Minibinder design against the Flammeovirga fungal lipase-type domain-containing protein

Target sequence: MNNNPIVYKYYSKGIECIINYDDGILNIEFHPTNKVYYWLIKRLNTQKKNGIHSGYLKSFLLISKNLWKEQNNLLIAAEQVNVIGFGVGGAIAKLFCLEYFRRYHQTSSIVTYDSPIPFDDAKLEEFNTAVHHQRHYIFGLNLVNNFRWRVIKQMFTPKLKLKRNEM

Starting binder sequence: MTRVERALAELREAVARSEPVDLAPEDLRELARALVELFGSEFAPPSPPKRVVPRRDGDRREVVFEFVDPRGRTAEFVLVLDAS

Predicted structure:
């Protein structure tokens, strides 16, 4: 029985947010729950509003609608906020980190996996100022770039059988 | 174009030897820019990386692009290669 961790969940169309609080550490995860819906959002809502991709912004506003009020005490009290995002959930995670900084004047750490950047250049700079520790993994599982990623991976495959010229 | 090809070749050799990439800052910028073109919006570094370091994590090989500014902020972009 895990009495100390407090778990909150938020849902919207195609996004799940999981908030886990334990001993001053707030861990926030954004997961896509419907890859087809996400793929459509990415393609259909490409125009930017105030430097932010409008489709991701809409999704972010929906998933976070009640989060700020309901979790205000945790967000204020947290000693460390770690945000994790998967796929397009990582775009939502980046929007969360920026808004968290704007509301609470506190930084966070972010880790993403194959996640788009929802910002233009100016907004990206604001995000990079707001988030002091970032790690972004690129596996290349995005359908649009799958062929190019395979080409890149081949560049790094050693030619062990034919490597007689190992100077 | 030649500069880009040379940078990619140096990256390939560094990965094979598991050693940091030995390129001048302007060549590191060109390498990062070439990767932006290949990966699109998922890899958008704000500046040339400070270091480009191959790394092993169990069976996974990674290429880490490290960005560190003088104020202590850090960003890492990690290209995940084949598990081997």

All structures and binding outcomes described here were computed, and none was measured.

1. The first step changed the binder's S to L at position 41, A to S at 44, L to A at 79 and L to F at 81. Loop residues S41 and A44 had grazed target I117, while L79 and L81, on the third strand, rested on target I138 and F156 respectively. The predicted verdict was a loss. The variant could not be placed reliably, leaving the cause unclear, and the starting sequence remained the working design.

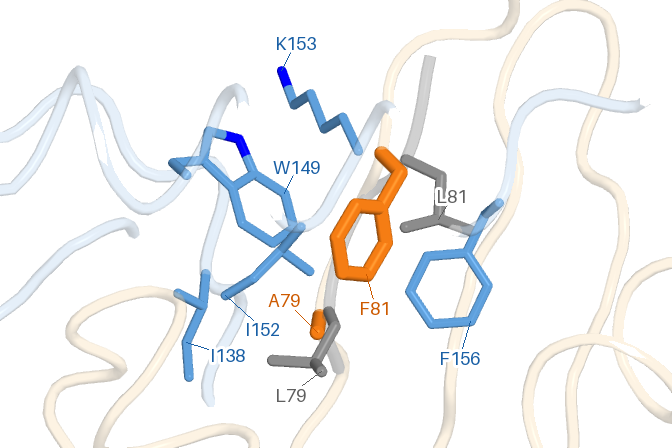
L to F at 81 and L to A at 79 on the earlier pose, with old side chains gray, new ones orange and target residues, including I138 and F156, blue. These views use one predicted model apiece and draw its polar contacts as dashes; only those that persist from model to model count as bonds in the text.

2. F to G at position 43 removed a loop side chain that lay against target I138. The modelled interaction suffered badly, and no dependable pose emerged. Glycine probably both uncovered a hydrophobic patch and loosened the loop.

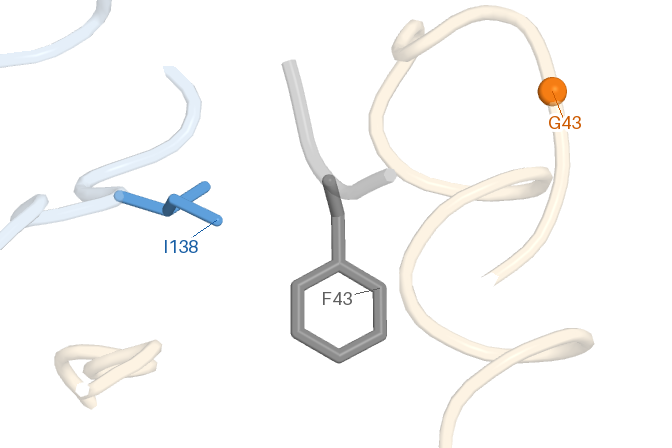
F to G at 43 on the earlier pose, beside target I138.

3. V to F at position 78 altered a strand residue that touched target R135 and Y137 and shared backbone hydrogen bonds with H136 and I138. As a result, predicted affinity decreased sharply. There was no trustworthy pose, but the ring may have been too bulky to let the two strands pair.

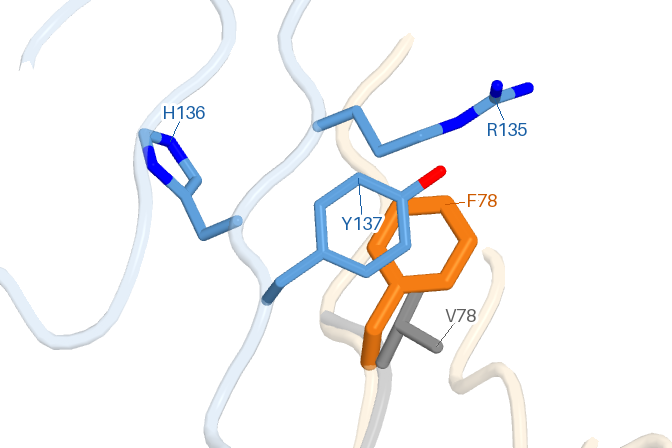
V to F at 78 on the earlier pose, with target R135, H136 and Y137.

4. This step combined F to L at position 39, R to D at 61, E to Q at 76 and L to W at 81. F39 had contacted target W149 and I152, R61 and L81 had met target F156, and E76 had formed a salt bridge with target R135. Affinity was estimated to be far below that of the working design. Without a credible structure, no single mutation could be blamed.

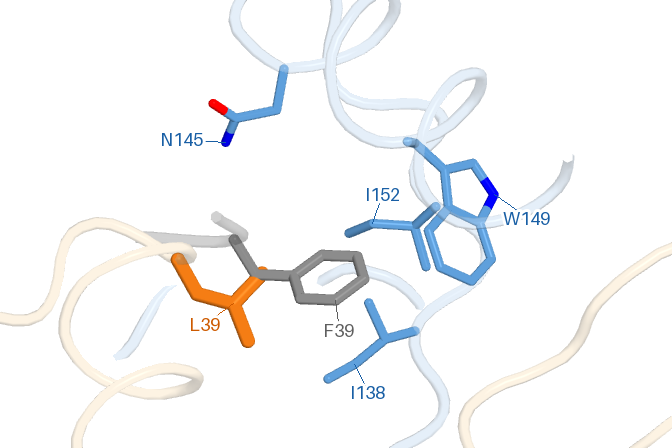
F to L at 39 on the earlier pose, near target W149 and I152.

5. E to K at position 76 reversed the charge of the strand residue paired with target R135. The predicted effect was much weaker binding. No reliable pose was found, but exchanging a salt bridge for repulsion between positive charges was a plausible cause.

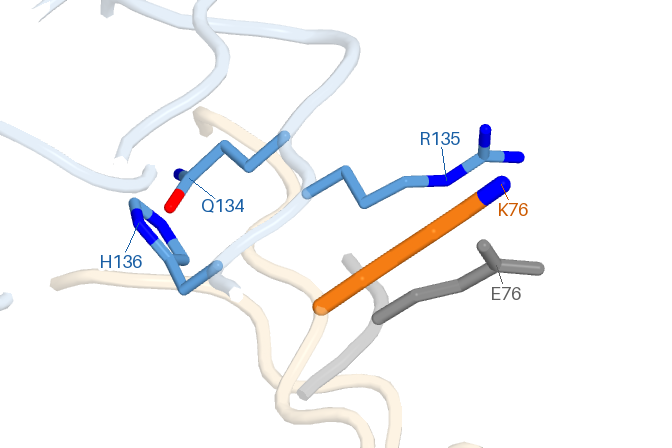
E to K at 76 on the earlier pose, with target Q134, R135 and H136.

6. R to M at position 73 replaced a third-strand arginine that hydrogen-bonded to target T129 and leaned on H132. The computed verdict was a gain, and this became the working design. Methionine lay against target N128 and H132, while binder S41 gained a backbone hydrogen bond to target I117. An uncharged side chain may have suited this spot better.

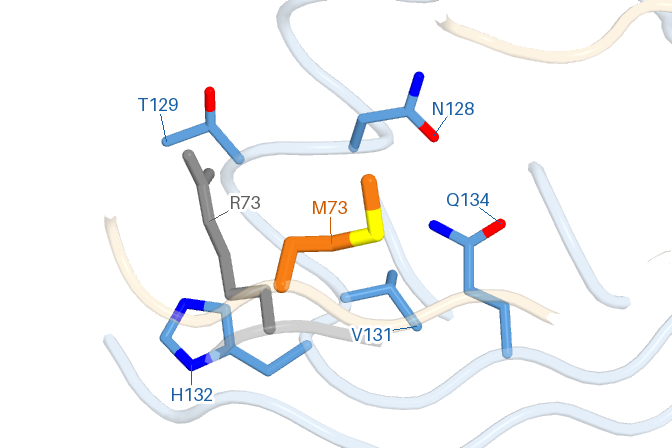
R to M at 73, among target N128, T129 and H132.

7. Next came V to Y at position 4, M to N at 73, A to T at 75 and F to Y at 77. V4, in the first helix, had no lasting target contact; M73 touched target N128 and H132, A75 target Q134, and F77 target H136. The predicted interaction benefited, and all four were kept. T75 added a hydrogen bond to target Q134, N73 and Y77 stayed on target H132 and H136, and Y4 remained unengaged. The new bond may have helped, though it was not tested alone.

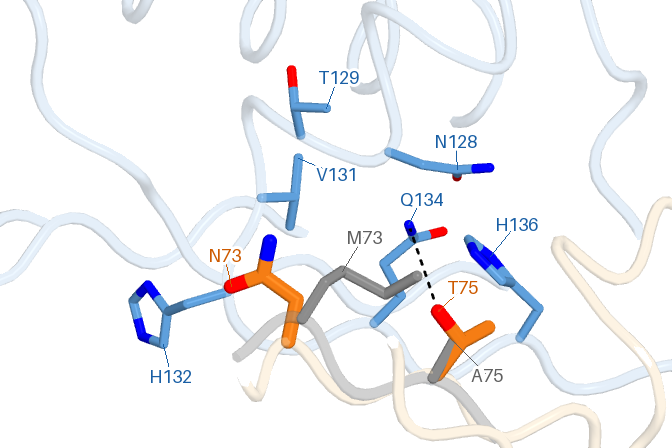
M to N at 73 and A to T at 75, with target H132 and Q134.

8. The mutations were S to A at position 41, T to M at 74, E to K at 76 and V to I at 80. S41 had bonded to the backbone of target I117, and the others to the target backbone from H132 to I138. Computed affinity fell steeply as a result. The binder adopted a different pose, its strand bonding to target R148, I152 and Q154. The charge reversal was a likely contributor, given step 5.

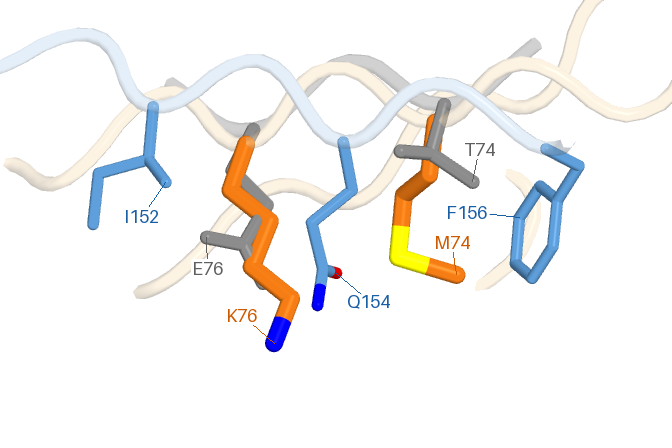
E to K at 76 and T to M at 74, with the old binder overlaid on the new pose near target I152 and Q154.

9. This step made V to T at position 15, A to K at 44, N to P at 73 and L to W at 81. V15, in the first helix, and L81 had touched target F156; A44 sat on target I117 and N73 on target H132. Estimated affinity was lower than the working design's. K44 formed a salt bridge with target D121 and W81 reached target W149, but binder F39 and E42 lost contacts. Proline in a strand, or polar threonine beside an aromatic ring, may have outweighed the additions.

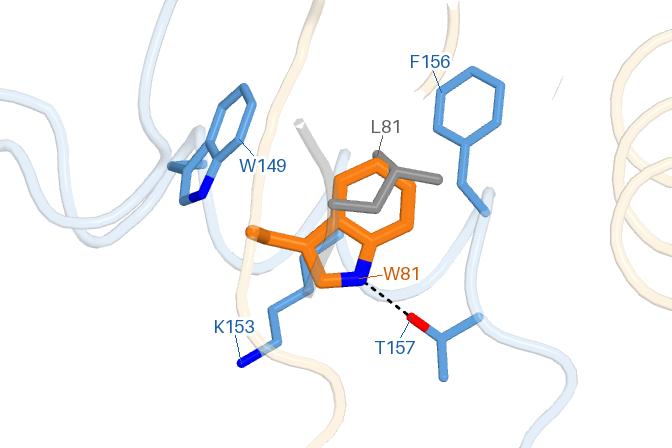
L to W at 81, with target W149, K153 and F156.

10. E to R at position 37 was combined with F to Y at 39, E to R at 76 and Y to F at 77. On the target, these residues had respectively brushed R148, touched L143 and W149, paired with R135 and rested on H136. Binding was expected to become much weaker, and no convincing pose was obtained. A positive charge at binder position 76 was again the suspect.

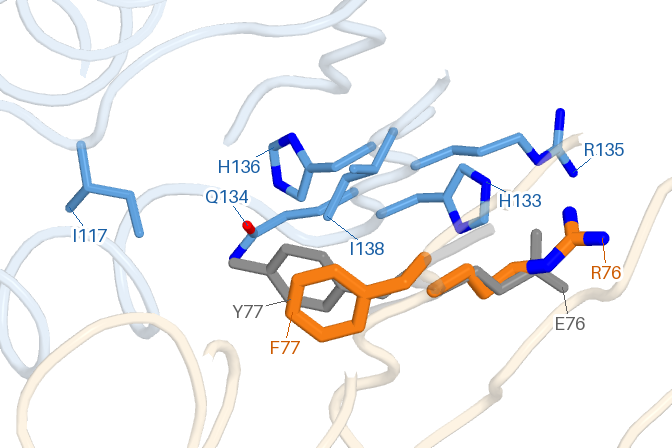
E to R at 76 and Y to F at 77 on the earlier pose, near target R135 and H136.

11. N to E at position 73 put a negative charge on the residue touching target H132. The modelled verdict was a loss. Glutamate kept that contact, but the pose shifted and binder S41 lost its backbone bond to target I117. Together with step 6, this suggested that charge of either sign was unhelpful here.

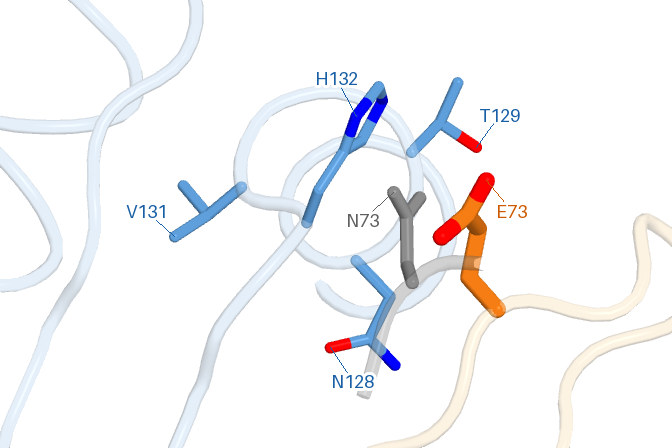
N to E at 73, beside target N128 and H132.

12. S to D at position 41 and A to R at 44 changed two loop residues that contacted target I117. The computed interaction benefited, and both were carried forward. D41 kept the backbone bond and formed a salt bridge with target R148, while R44 lay on target I117 and L124 and paired with D121. Complementary charges probably helped, although the step did not separate the two mutations.

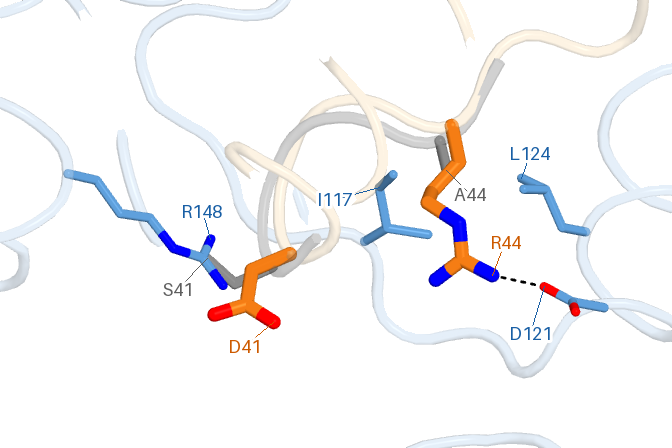
S to D at 41 and A to R at 44, with target I117, D121 and R148.

13. E to L at position 42 replaced a loop glutamate that touched target I138 and sat near the similarly charged D114. As a result, predicted affinity increased, and leucine joined the working design. It nestled against target S115, I138 and L143, probably relieving repulsion while burying hydrophobic surface.

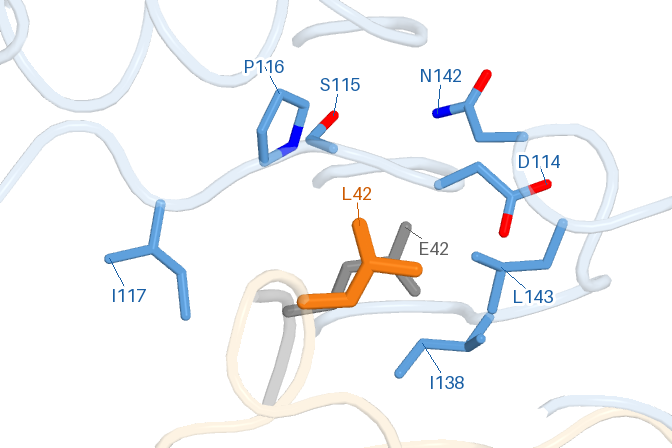
E to L at 42, among target D114, S115, I138 and L143.

14. This step introduced R to E at position 12, L to E at both 38 and 42, and L to G at 81. In the helices, R12 had spanned target M155 to P158 and L38 had covered target V151 and I152. L42 had its contacts from step 13, and L81 skimmed target K153 and F156. Affinity was estimated to be far lower than the working design's. E12, E38 and G81 made only glancing contacts, and E42 again approached target D114. Lost hydrophobic packing and renewed repulsion probably acted together.

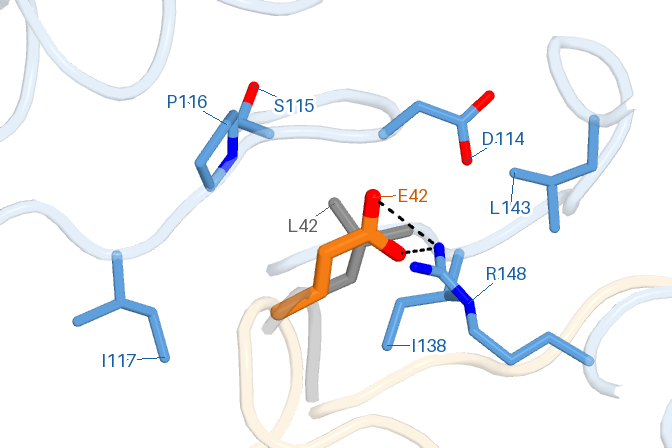
L to E at 42, near target D114, I138 and L143.

15. V to I at position 78 added one carbon to the strand residue lying on target R135 and Y137. The predicted effect was weaker binding. Isoleucine retained the same packing and backbone bonds, so the contacts did not explain the result. With step 3, it hinted at limited room.

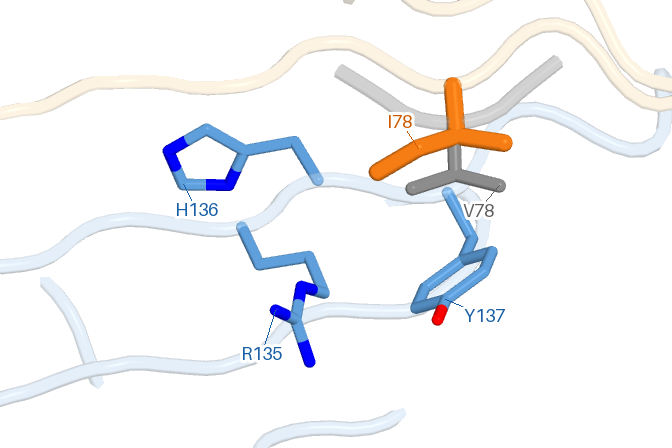
V to I at 78, with target R135 and Y137.

16. R to N at position 44 replaced the loop residue that touched target I117 and L124 and paired with D121. The computed verdict was neutral, and arginine stayed. Asparagine kept only the contact with target L124, suggesting that this salt bridge contributed little, as is common for exposed ion pairs.

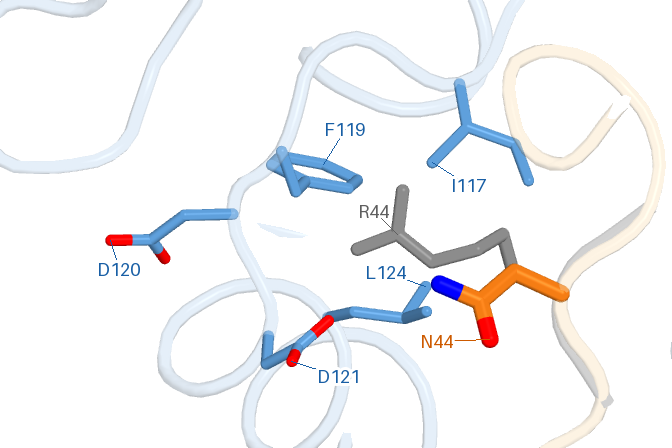
R to N at 44, beside target I117, D121 and L124.

17. The mutations were L to F at position 11, E to P at 13, L to F at 38 and Y to F at 77. On the target, the old residues had respectively touched F156, grazed P158, covered V151 and I152, and met H136. The modelled interaction suffered heavily. The phenylalanines kept those partners, but binder R12 lost target F156 and P158. Proline may have distorted the first helix, or the larger rings may have crowded their neighbours.

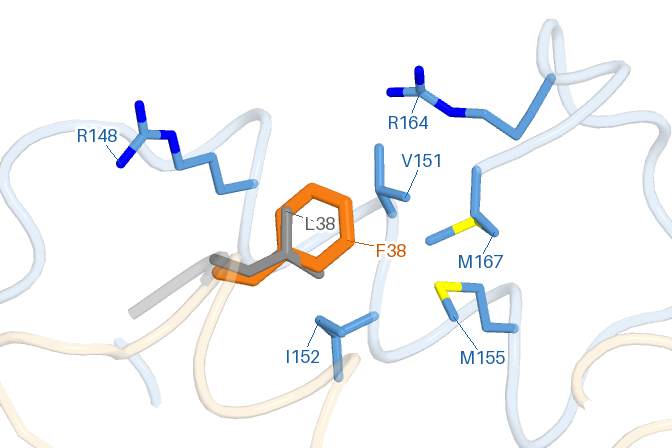
L to F at 38, with target R148, V151 and I152.

18. R to I at position 12 accompanied D to E at 82. R12 had hydrogen-bonded to the backbone of target M155 and lain along the residues through P158, while loop residue D82 formed a salt bridge with target K153. Predicted affinity dropped greatly as a result. The pose shifted and neither new residue held a steady contact, so either loss could have been responsible.

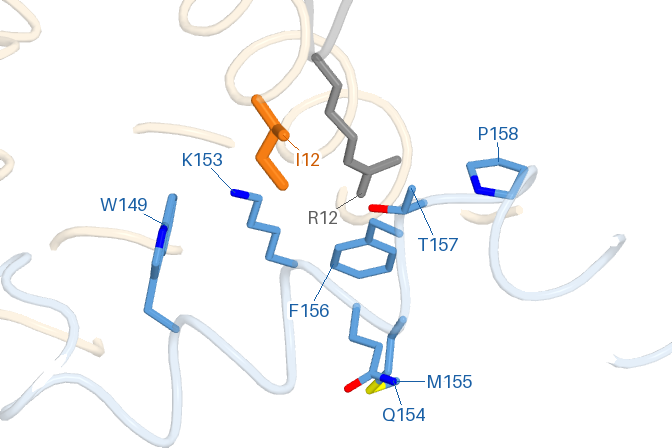
R to I at 12, near target M155, F156 and P158.

The best design was the one reached in step 13, which was predicted to bind far better than the starting sequence. It carried Y4, D41, L42, R44, N73, T75 and Y77, and its interface was modelled with confidence.

Final binder sequence: MTRYERALAELREAVARSEPVDLAPEDLRELARALVELFGDLFRPPSPPKRVVPRRDGDRREVVFEFVDPRGNTTEYVLVLDAS

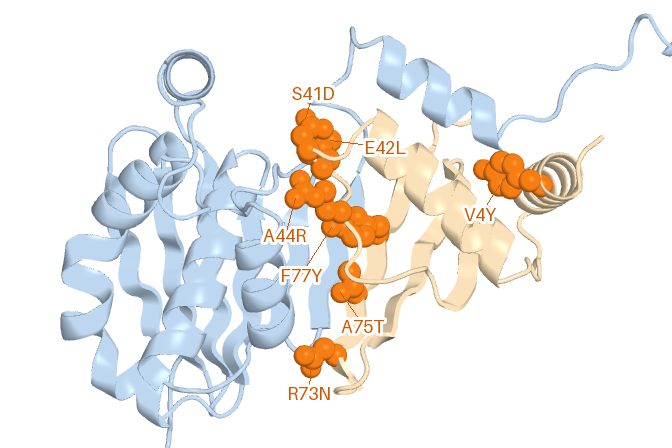
The final complex, with the target pale blue, the binder pale orange and side chains that differ from the start as orange spheres.

The predictions favored a binder whose strand, from position 74 to 80, paired with the target backbone from H132 to I138. Along it they preferred glutamate at 76 opposite target R135, a compact valine at 78 and an uncharged residue at 73. In the binder's loop they favored hydrophobic L42 and F43 against target I138. D41 facing target R148 and T75 facing target Q134 belonged to favorable combinations, while position 44 accepted arginine or asparagine.

The favored model also covered target W149, V151, I152, M155 and F156 with hydrophobic binder residues, including L11, V15, L38 and F39, flanked by binder R12 and D82, although mutations in this region were only tested in groups. The clearest things to avoid were positive charge at 76, extra bulk at 78, glycine at 43, and glutamate at 42 or 73.